The target was the FeS cluster biogenesis domain-containing protein from Gemella.

Target sequence: MKFTFTDSAIEYILKQINKFDEITYDIIIDYADGNSPYNENISGCHCQVYDKYRVLIVSKNDVNIKWSKYDKQVESNLGSVYFPSYYDMMFDKNNVFDYKDFTLNLKSEAGIIADQVQLIIKL

Starting nanobody (numbered sequentially along the chain): QVQLVESGGGMVQPGGSLRLSCAASGFTFSVYIMSWVRRAPGKGPEWVSDINFSGKKKYYADSVKGRFTISRDNAKNTLYLQMNSLKPEDTALYYCVKLLGQKIDPGSSWGQGTQVTVSS

Modelled complex:
């Protein structure tokens, strides 16, 4: 399984990360459902965001992350990505994140997987 | 096309100084972490220094701390390395590197390098 970010996706993500003036972070890719290892709605997040593919940018060793549930490490051109093997069937072999029309999306050789990918930054 | 063009290398005596420049084009320079990496004869690549997008955070290998200063000018799309108190062991081909993420990886873009030679 492989994750790739287009140049436009990288630039978009980096512009959001750069607001925090950090150079170290962990990248998580998952699918948000009721069983997600990270659930932002615990502390008054937007609880209406369900059934979304997500890219999470988090501080290294973040205590609110159940790291044992992000049991796969996959390489990408943005760096190493933590990924829950429980969601292997939600992704293809070659997954591409793109930023177009003000939205982050996910596609593969089979077509569009998701029109809207949620970017979450907790730095 | 990402282009990174290093300059400012040359021959210098021990204790001398050089300033390296890297002219960047083909990408939005101001959003990327930039790095200097050197390759001495017969050795693998050695990380020298990182600078964050704003230029506020700078990191150095122990071997160059206190002697080298990394900087950037985002208005001119240029990365710099000021090298003072040069030693023979600083002799290397110096590369400008654009990082995609947090560290050098296969997705990083490299310049052609500029030769620095320190000898009496």
């Amino acid at each position: 399984m492989k994750f790739t970010f287009t140049d436009s996706a990288i630039e978009y993500i980096l512009k959001q990360i750069n607001k925090f003036d950090e150079i170290t972070y962990d990248i998580i890719i998952d699918y948000a459902d009721g069983n997600s290892p990270y659930n932002e709605n615990i502390s008054g997040c937007h609880c209406q965001v369900y059934d979304k593919y997500r890219v999470l940018i988090v501080s290294k060793n973040d205590v609110n992350i159940k790291w044992s549930k992000y049991d796969k490490q996959v390489e990408s051109n943005l760096g190493s990505v933590y990924f829950p093997s429980y969601y292997d069937m939600m992704f293809d072999k070659n997954n591409v994140f793109d930023y177009k029309d003000f939205t982050l999306n996910l596609k593969s050789e089979a077509g569009i997987i998701a029109d809207q990918v949620q970017l979450i930054i907790k730095l | 096309q990402v282009q990174l063009v290093e300059s400012g290398g040359g021959m210098v005596q021990p204790g001398g100084s050089l300033r390296l420049s890297c002219a960047a084009s083909g990408f939005t320079f101001s959003v990327y972490i930039m790095s200097w990496v050197r390759r001495a004869p017969g050795k693998g690549p050695e990380w020298v220094s990182d600078i964050n997008f704003s230029g506020k955070k700078k990191y150095y290998a122990d071997s160059v701390k206190g002697r080298f200063t990394i900087s950037r000018d985002n208005a001119k799309n240029t990365l710099y390395l000021q090298m003072n108190s040069l030693k023979p062991e600083d002799t290397a081909l110096y590369y400008c590197v654009k990082l995609l993420g947090q560290k050098i990886d296969p997705g990083s873009s490299w310049g052609q390098g500029t030769q620095v030679t320190v000898s009496s």

None of these binders was made or assayed, and every structure and outcome is a prediction.

## Variant 1: F53R

Phe53, in the binder's CDR2, lay against target Asn18 and Asp21. Predicted affinity fell with arginine, and the starting design remained the reference, the best so far against which each variant was compared. No reliable binding geometry emerged, suggesting that a nearby aspartate was not enough to make a long, positive side chain fit.

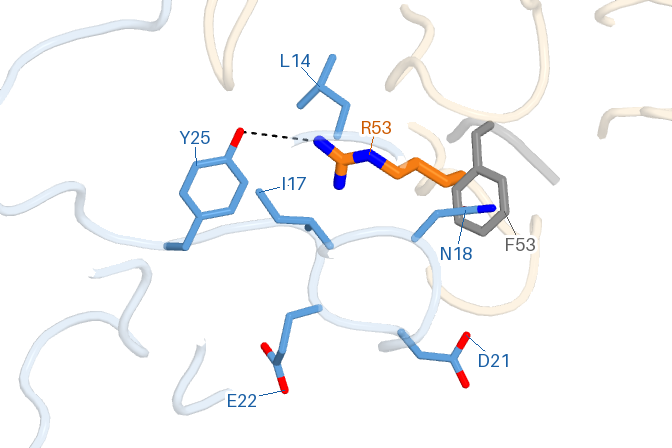
F53R near target Asn18 and Asp21, with the old side chain gray, the new one orange and target residues blue. These views use one predicted model apiece and draw its polar contacts as dashes; the text follows the consensus of the predictions, so the two can differ.

## Variant 2: T28Y

Thr28 in CDR1 made a hydrogen bond to Glu11 on a target helix. Tyrosine was predicted to be deleterious. The binder could not be placed with confidence; the much longer side chain may have carried its hydroxyl too far to keep that bond.

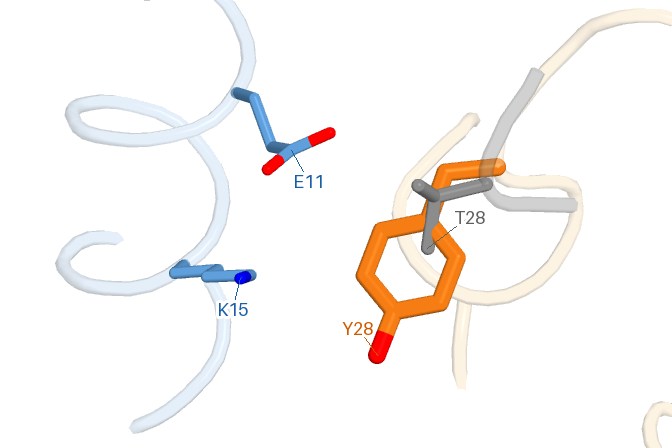
T28Y beside target Glu11 and Lys15.

## Variant 3: N52Y/L100D

Binder Asn52 hydrogen-bonded to target Asp21, while Leu100 in CDR3 touched target Asn77. The double replacement was inferior by the score. Its binding mode was uncertain, and either an oversized ring at 52 or a partly buried charge at 100 could have been responsible.

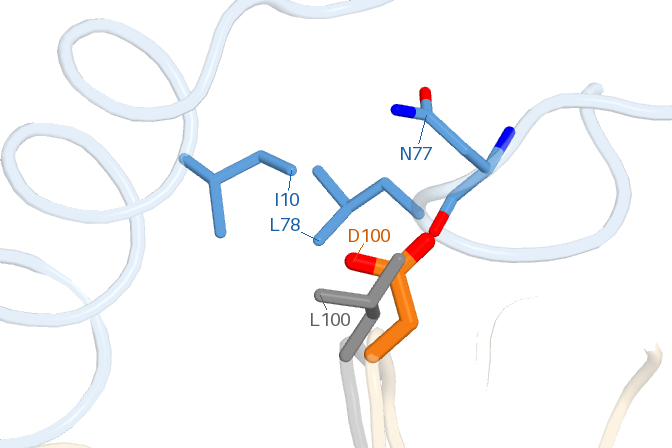
L100D overlaid on the reference pose, near target Ile10, Asn77 and Leu78.

## Variant 4: L100V

Binder Leu100, resting against target Asn77, was shortened to valine. The modelled interface improved, and this variant became the reference. Val100 contacted target Ile10 and Leu78 instead, so the gain probably came from seating a compact hydrocarbon side chain against nonpolar partners.

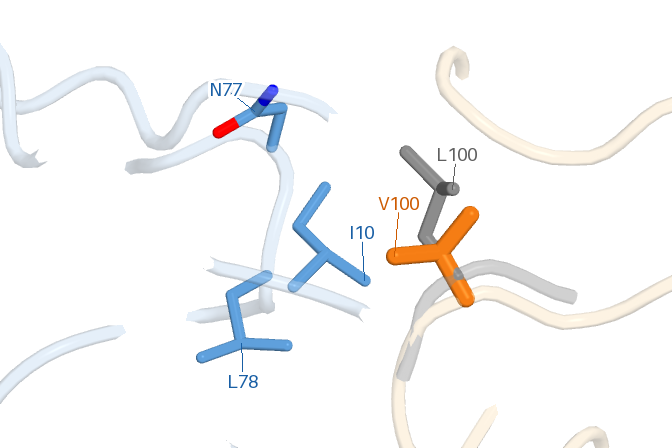
L100V among target Ile10, Asn77 and Leu78.

## Variant 5: G107S

Gly107 in CDR3 had no persistent contact with the target. Serine was predicted to be harmful, leaving the reference unchanged. No dependable model of the complex resulted, and the contacts offered no explanation.

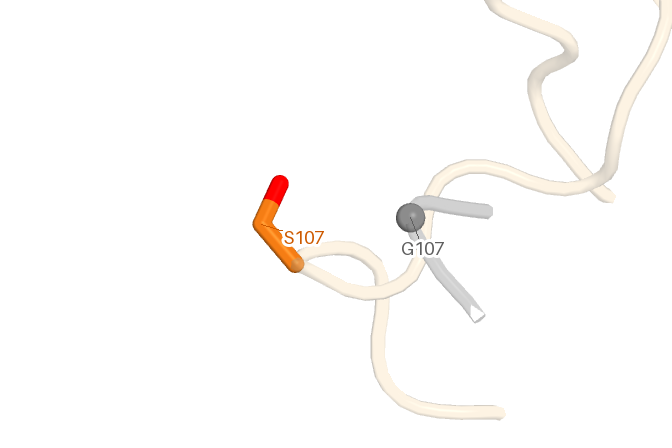
G107S overlaid on the reference pose, with no target residue close enough to draw.

## Variant 6: F53A/G107S

Alanine replaced binder Phe53, which touched target Asn18 and Asp21, and serine again replaced the unengaged Gly107. Predicted affinity rose, and both replacements entered the reference.

Ala53 retained the contact with target Asn18, while Ser107 still had no steady partner. Binder Lys56 gained a salt bridge to target Asp21, and binder Lys57 lost its hydrogen bond to that residue's backbone. Since G107S alone had been unfavorable, the comparison pointed to F53A. Removing the ring may have let CDR2 settle differently around the aspartate.

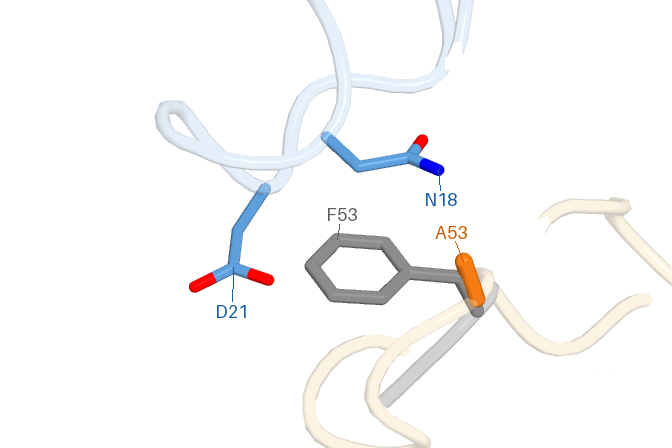
F53A beside target Asn18 and Asp21.

## Variant 7: Y32E

Tyr32 in CDR1 covered Ile10 and Leu14 on the target helix. With glutamate, predicted affinity fell sharply. The binder's position became uncertain, plausibly because a carboxylate is costly to strip of water and a poor substitute for a ring against hydrocarbon side chains.

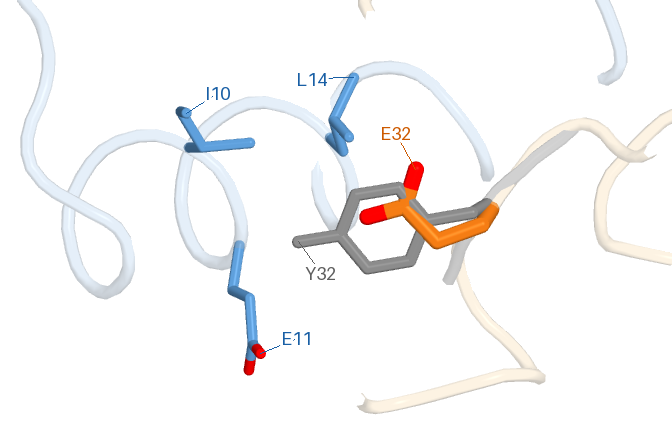
Y32E overlaid on the reference pose, facing target Ile10, Glu11 and Leu14.

## Variant 8: V31A/G101R

Binder Val31 touched target Lys15 and hydrogen-bonded through its backbone to target Asn18; binder Gly101 only grazed target Leu14, Tyr25 and Leu78. This pair was far inferior by the score and yielded no trustworthy pose. Arginine may have lacked room, or alanine may have given up useful packing, but the effects were not separated.

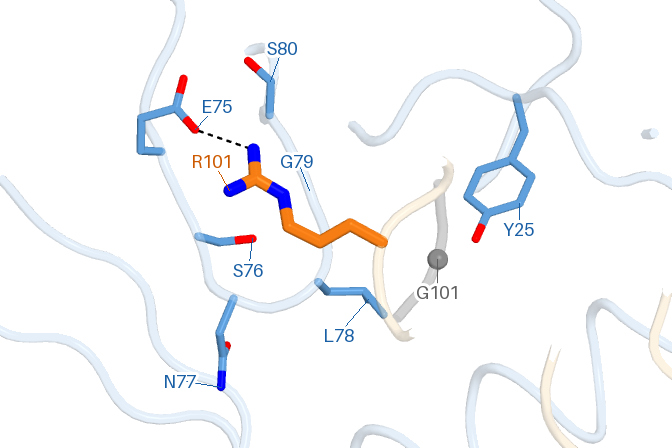
G101R near target Tyr25 and the stretch from Glu75 to Ser80.

## Variant 9: Q102W/S107Y

In CDR3, Gln102 lay against target Thr24 and Tyr25 and hydrogen-bonded to the latter's backbone, whereas Ser107 made no lasting contact. The two aromatic replacements were predicted to be beneficial and were carried forward in the new reference.

Trp102 preserved the glutamine's contacts and also reached target Ile23 and Lys60, while Tyr107 met target Ser76 and Asn77. Binder Asn52 traded its hydrogen bond to target Asp21 for packing against target Ile23. The larger rings probably covered more surface, although this variant alone could not divide the credit.

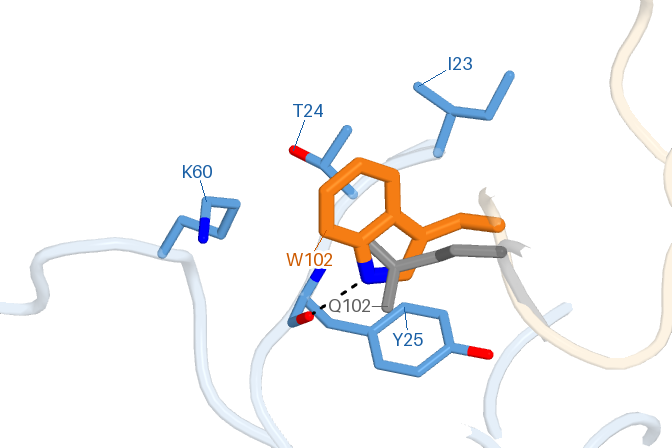
Q102W among target Ile23, Thr24, Tyr25 and Lys60.

## Variant 10: I33A/V100W

Binder Ile33 contacted target Ile23, and binder Val100 sat against target Ile10 and Leu78. Shrinking the first while enlarging the second was predicted to be strongly deleterious. No convincing arrangement of the complex was found. Lost nonpolar contact at 33, crowding at 100, or both could have accounted for this.

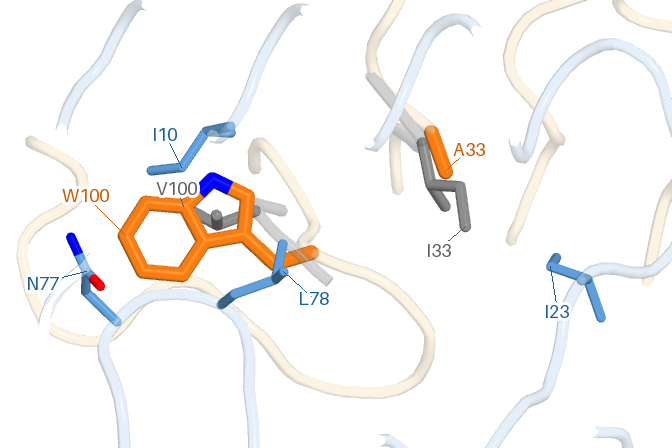
I33A/V100W overlaid on the reference pose, with target Ile10, Ile23, Asn77 and Leu78.

## Variant 11: K57N/W102F

Binder Lys57 leaned on target Asp21; binder Trp102 spanned target Ile23, Thr24, Tyr25 and Lys60 and hydrogen-bonded to the Tyr25 backbone. The modelled interface deteriorated when both were replaced.

Asn57 formed a hydrogen bond to the backbone of target Asp21, while binder Asn52 lost touch with target Ile23. Phe102 kept the tryptophan's packing partners but, lacking a side-chain donor, lost the hydrogen bond. That loss was a plausible cause, though K57N could also have contributed.

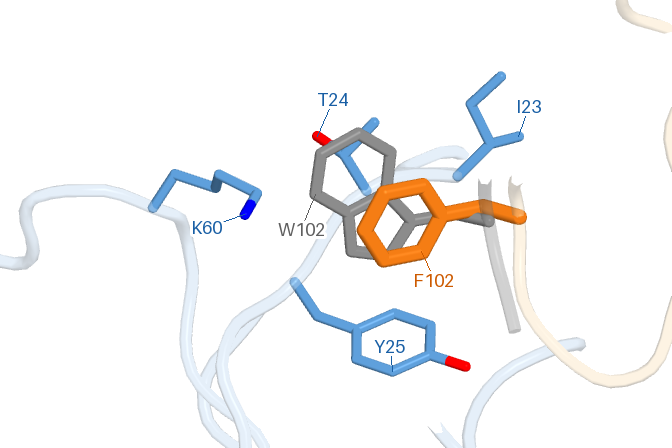
W102F among target Ile23, Thr24, Tyr25 and Lys60.

## Variant 12: Y107H

Binder Tyr107 rested on target Ser76 and Asn77. Histidine was predicted to be roughly neutral, and the reference kept tyrosine. His107 touched only Asn77, suggesting that a smaller ring sufficed and that the Ser76 contact was dispensable.

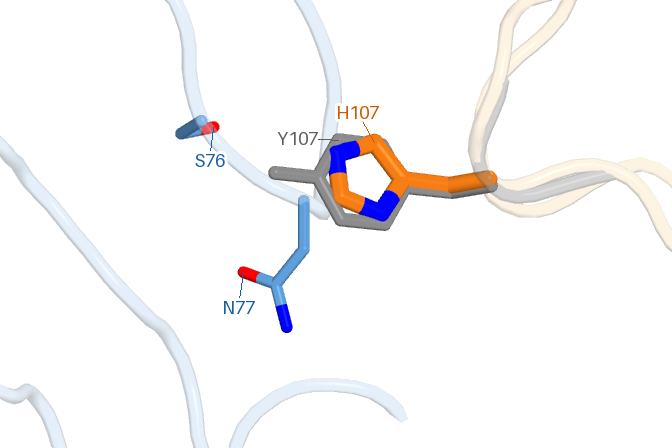
Y107H beside target Ser76 and Asn77.

## Variant 13: Y107T

The same binder tyrosine, lying against target Ser76 and Asn77, was changed to threonine. Predicted affinity fell steeply. Thr107 had no stable target contact. Binder Trp102 shifted its hydrogen bond from the backbone of target Tyr25 to that of Ile23, and binder Lys103 gained a salt bridge to target Glu75. Read alongside the histidine result, this suggested that position 107 benefited from a ring able to reach target Asn77.

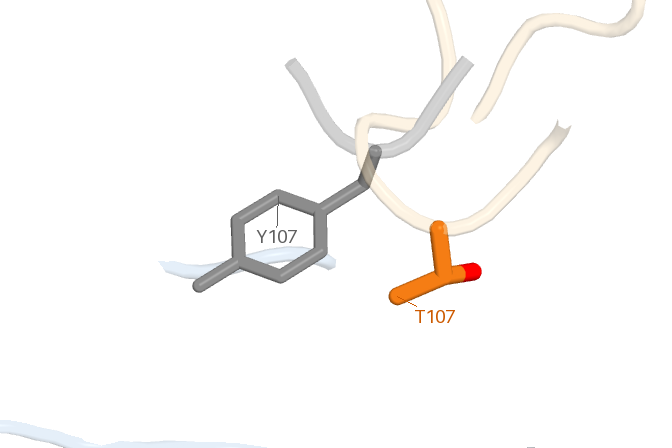
Y107T with the reference binder overlaid on the variant's pose and no target residue close enough to draw.

## Variant 14: A53N/S54H

In CDR2, Ala53 touched target Asn18 and Ser54 hydrogen-bonded to target Asp21. The variant was inferior to the reference by the score. Asn53 still met Asn18, but His54 made no sustained contact. Losing the bond between hydroxyl and carboxylate may have mattered, as may the added bulk at 53.

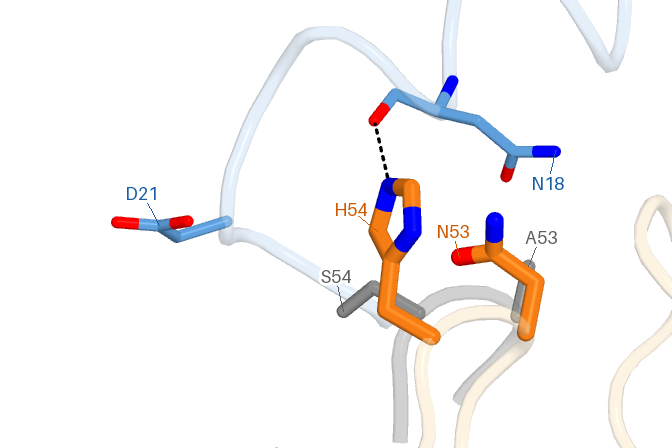
A53N/S54H near target Asn18 and Asp21.

## Variant 15: V100Y/W102T

Binder Val100 contacted target Ile10 and Leu78, while binder Trp102 engaged target Ile23 through Tyr25 and Lys60. With these replacements the modelled interface deteriorated greatly. Tyr100 touched target Ile10 and Asn77 but missed Leu78. Thr102 retained only target Ile23 and Tyr25, without the backbone hydrogen bond. Both sites appeared less well matched, so neither replacement could be blamed alone.

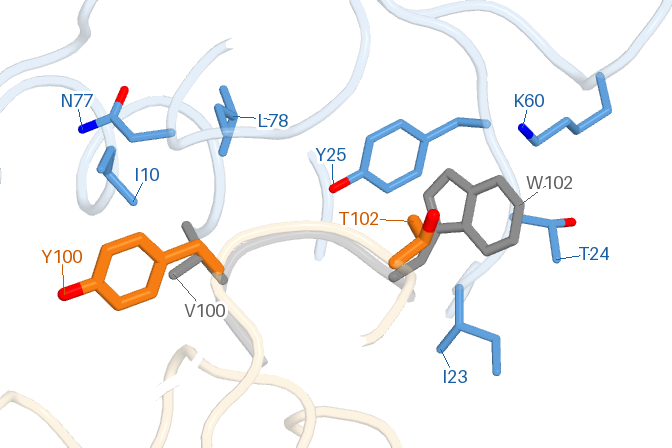
V100Y/W102T with target Ile10, Ile23, Thr24, Tyr25, Lys60, Asn77 and Leu78.

## The final design

Variant 9 was the best overall. It carried F53A/L100V/Q102W/G107Y relative to the start, was far superior to it by the score, and had a confidently predicted interface.

Final sequence: QVQLVESGGGMVQPGGSLRLSCAASGFTFSVYIMSWVRRAPGKGPEWVSDINASGKKKYYADSVKGRFTISRDNAKNTLYLQMNSLKPEDTALYYCVKLVGWKIDPYSSWGQGTQVTVSS

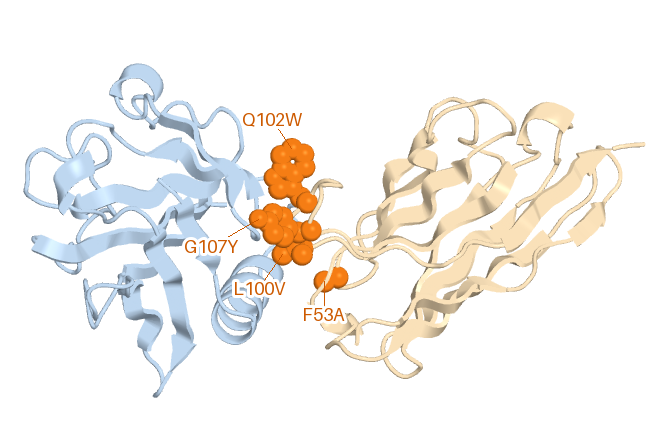
The whole final complex, with the target pale blue, the binder pale orange and side chains that differ from the start as orange spheres.

## What the predictions favored

In CDR3, the predictions favored a compact nonpolar residue at 100 against target Ile10 and Leu78, and a ring at 107, either tyrosine or histidine, reaching target Asn77. Single replacements supported both preferences. Tryptophan at 102 combined broad packing with a hydrogen bond to the target Tyr25 backbone, although that position was only changed alongside others.

Along the target helix, the favored binder kept Thr28 as a short hydrogen-bonding partner for target Glu11 and Tyr32 as aromatic cover for target Ile10 and Leu14. Around target Asn18, Asp21 and Ile23, it used a small Ala53, a hydroxyl at 54 and packing from Val31, Ile33, Asn52, Lys57 and Tyr59. Of this group, only position 53 was assessed separately, and Tyr59 was never varied.

The predictions argued against tyrosine at binder position 28, a negative charge at 32, bulky side chains at 53, and serine or threonine at 107. Less certainly, because the evidence came from paired replacements, they also discouraged charge or large rings at 100, arginine at 101 and smaller substitutes for Trp102.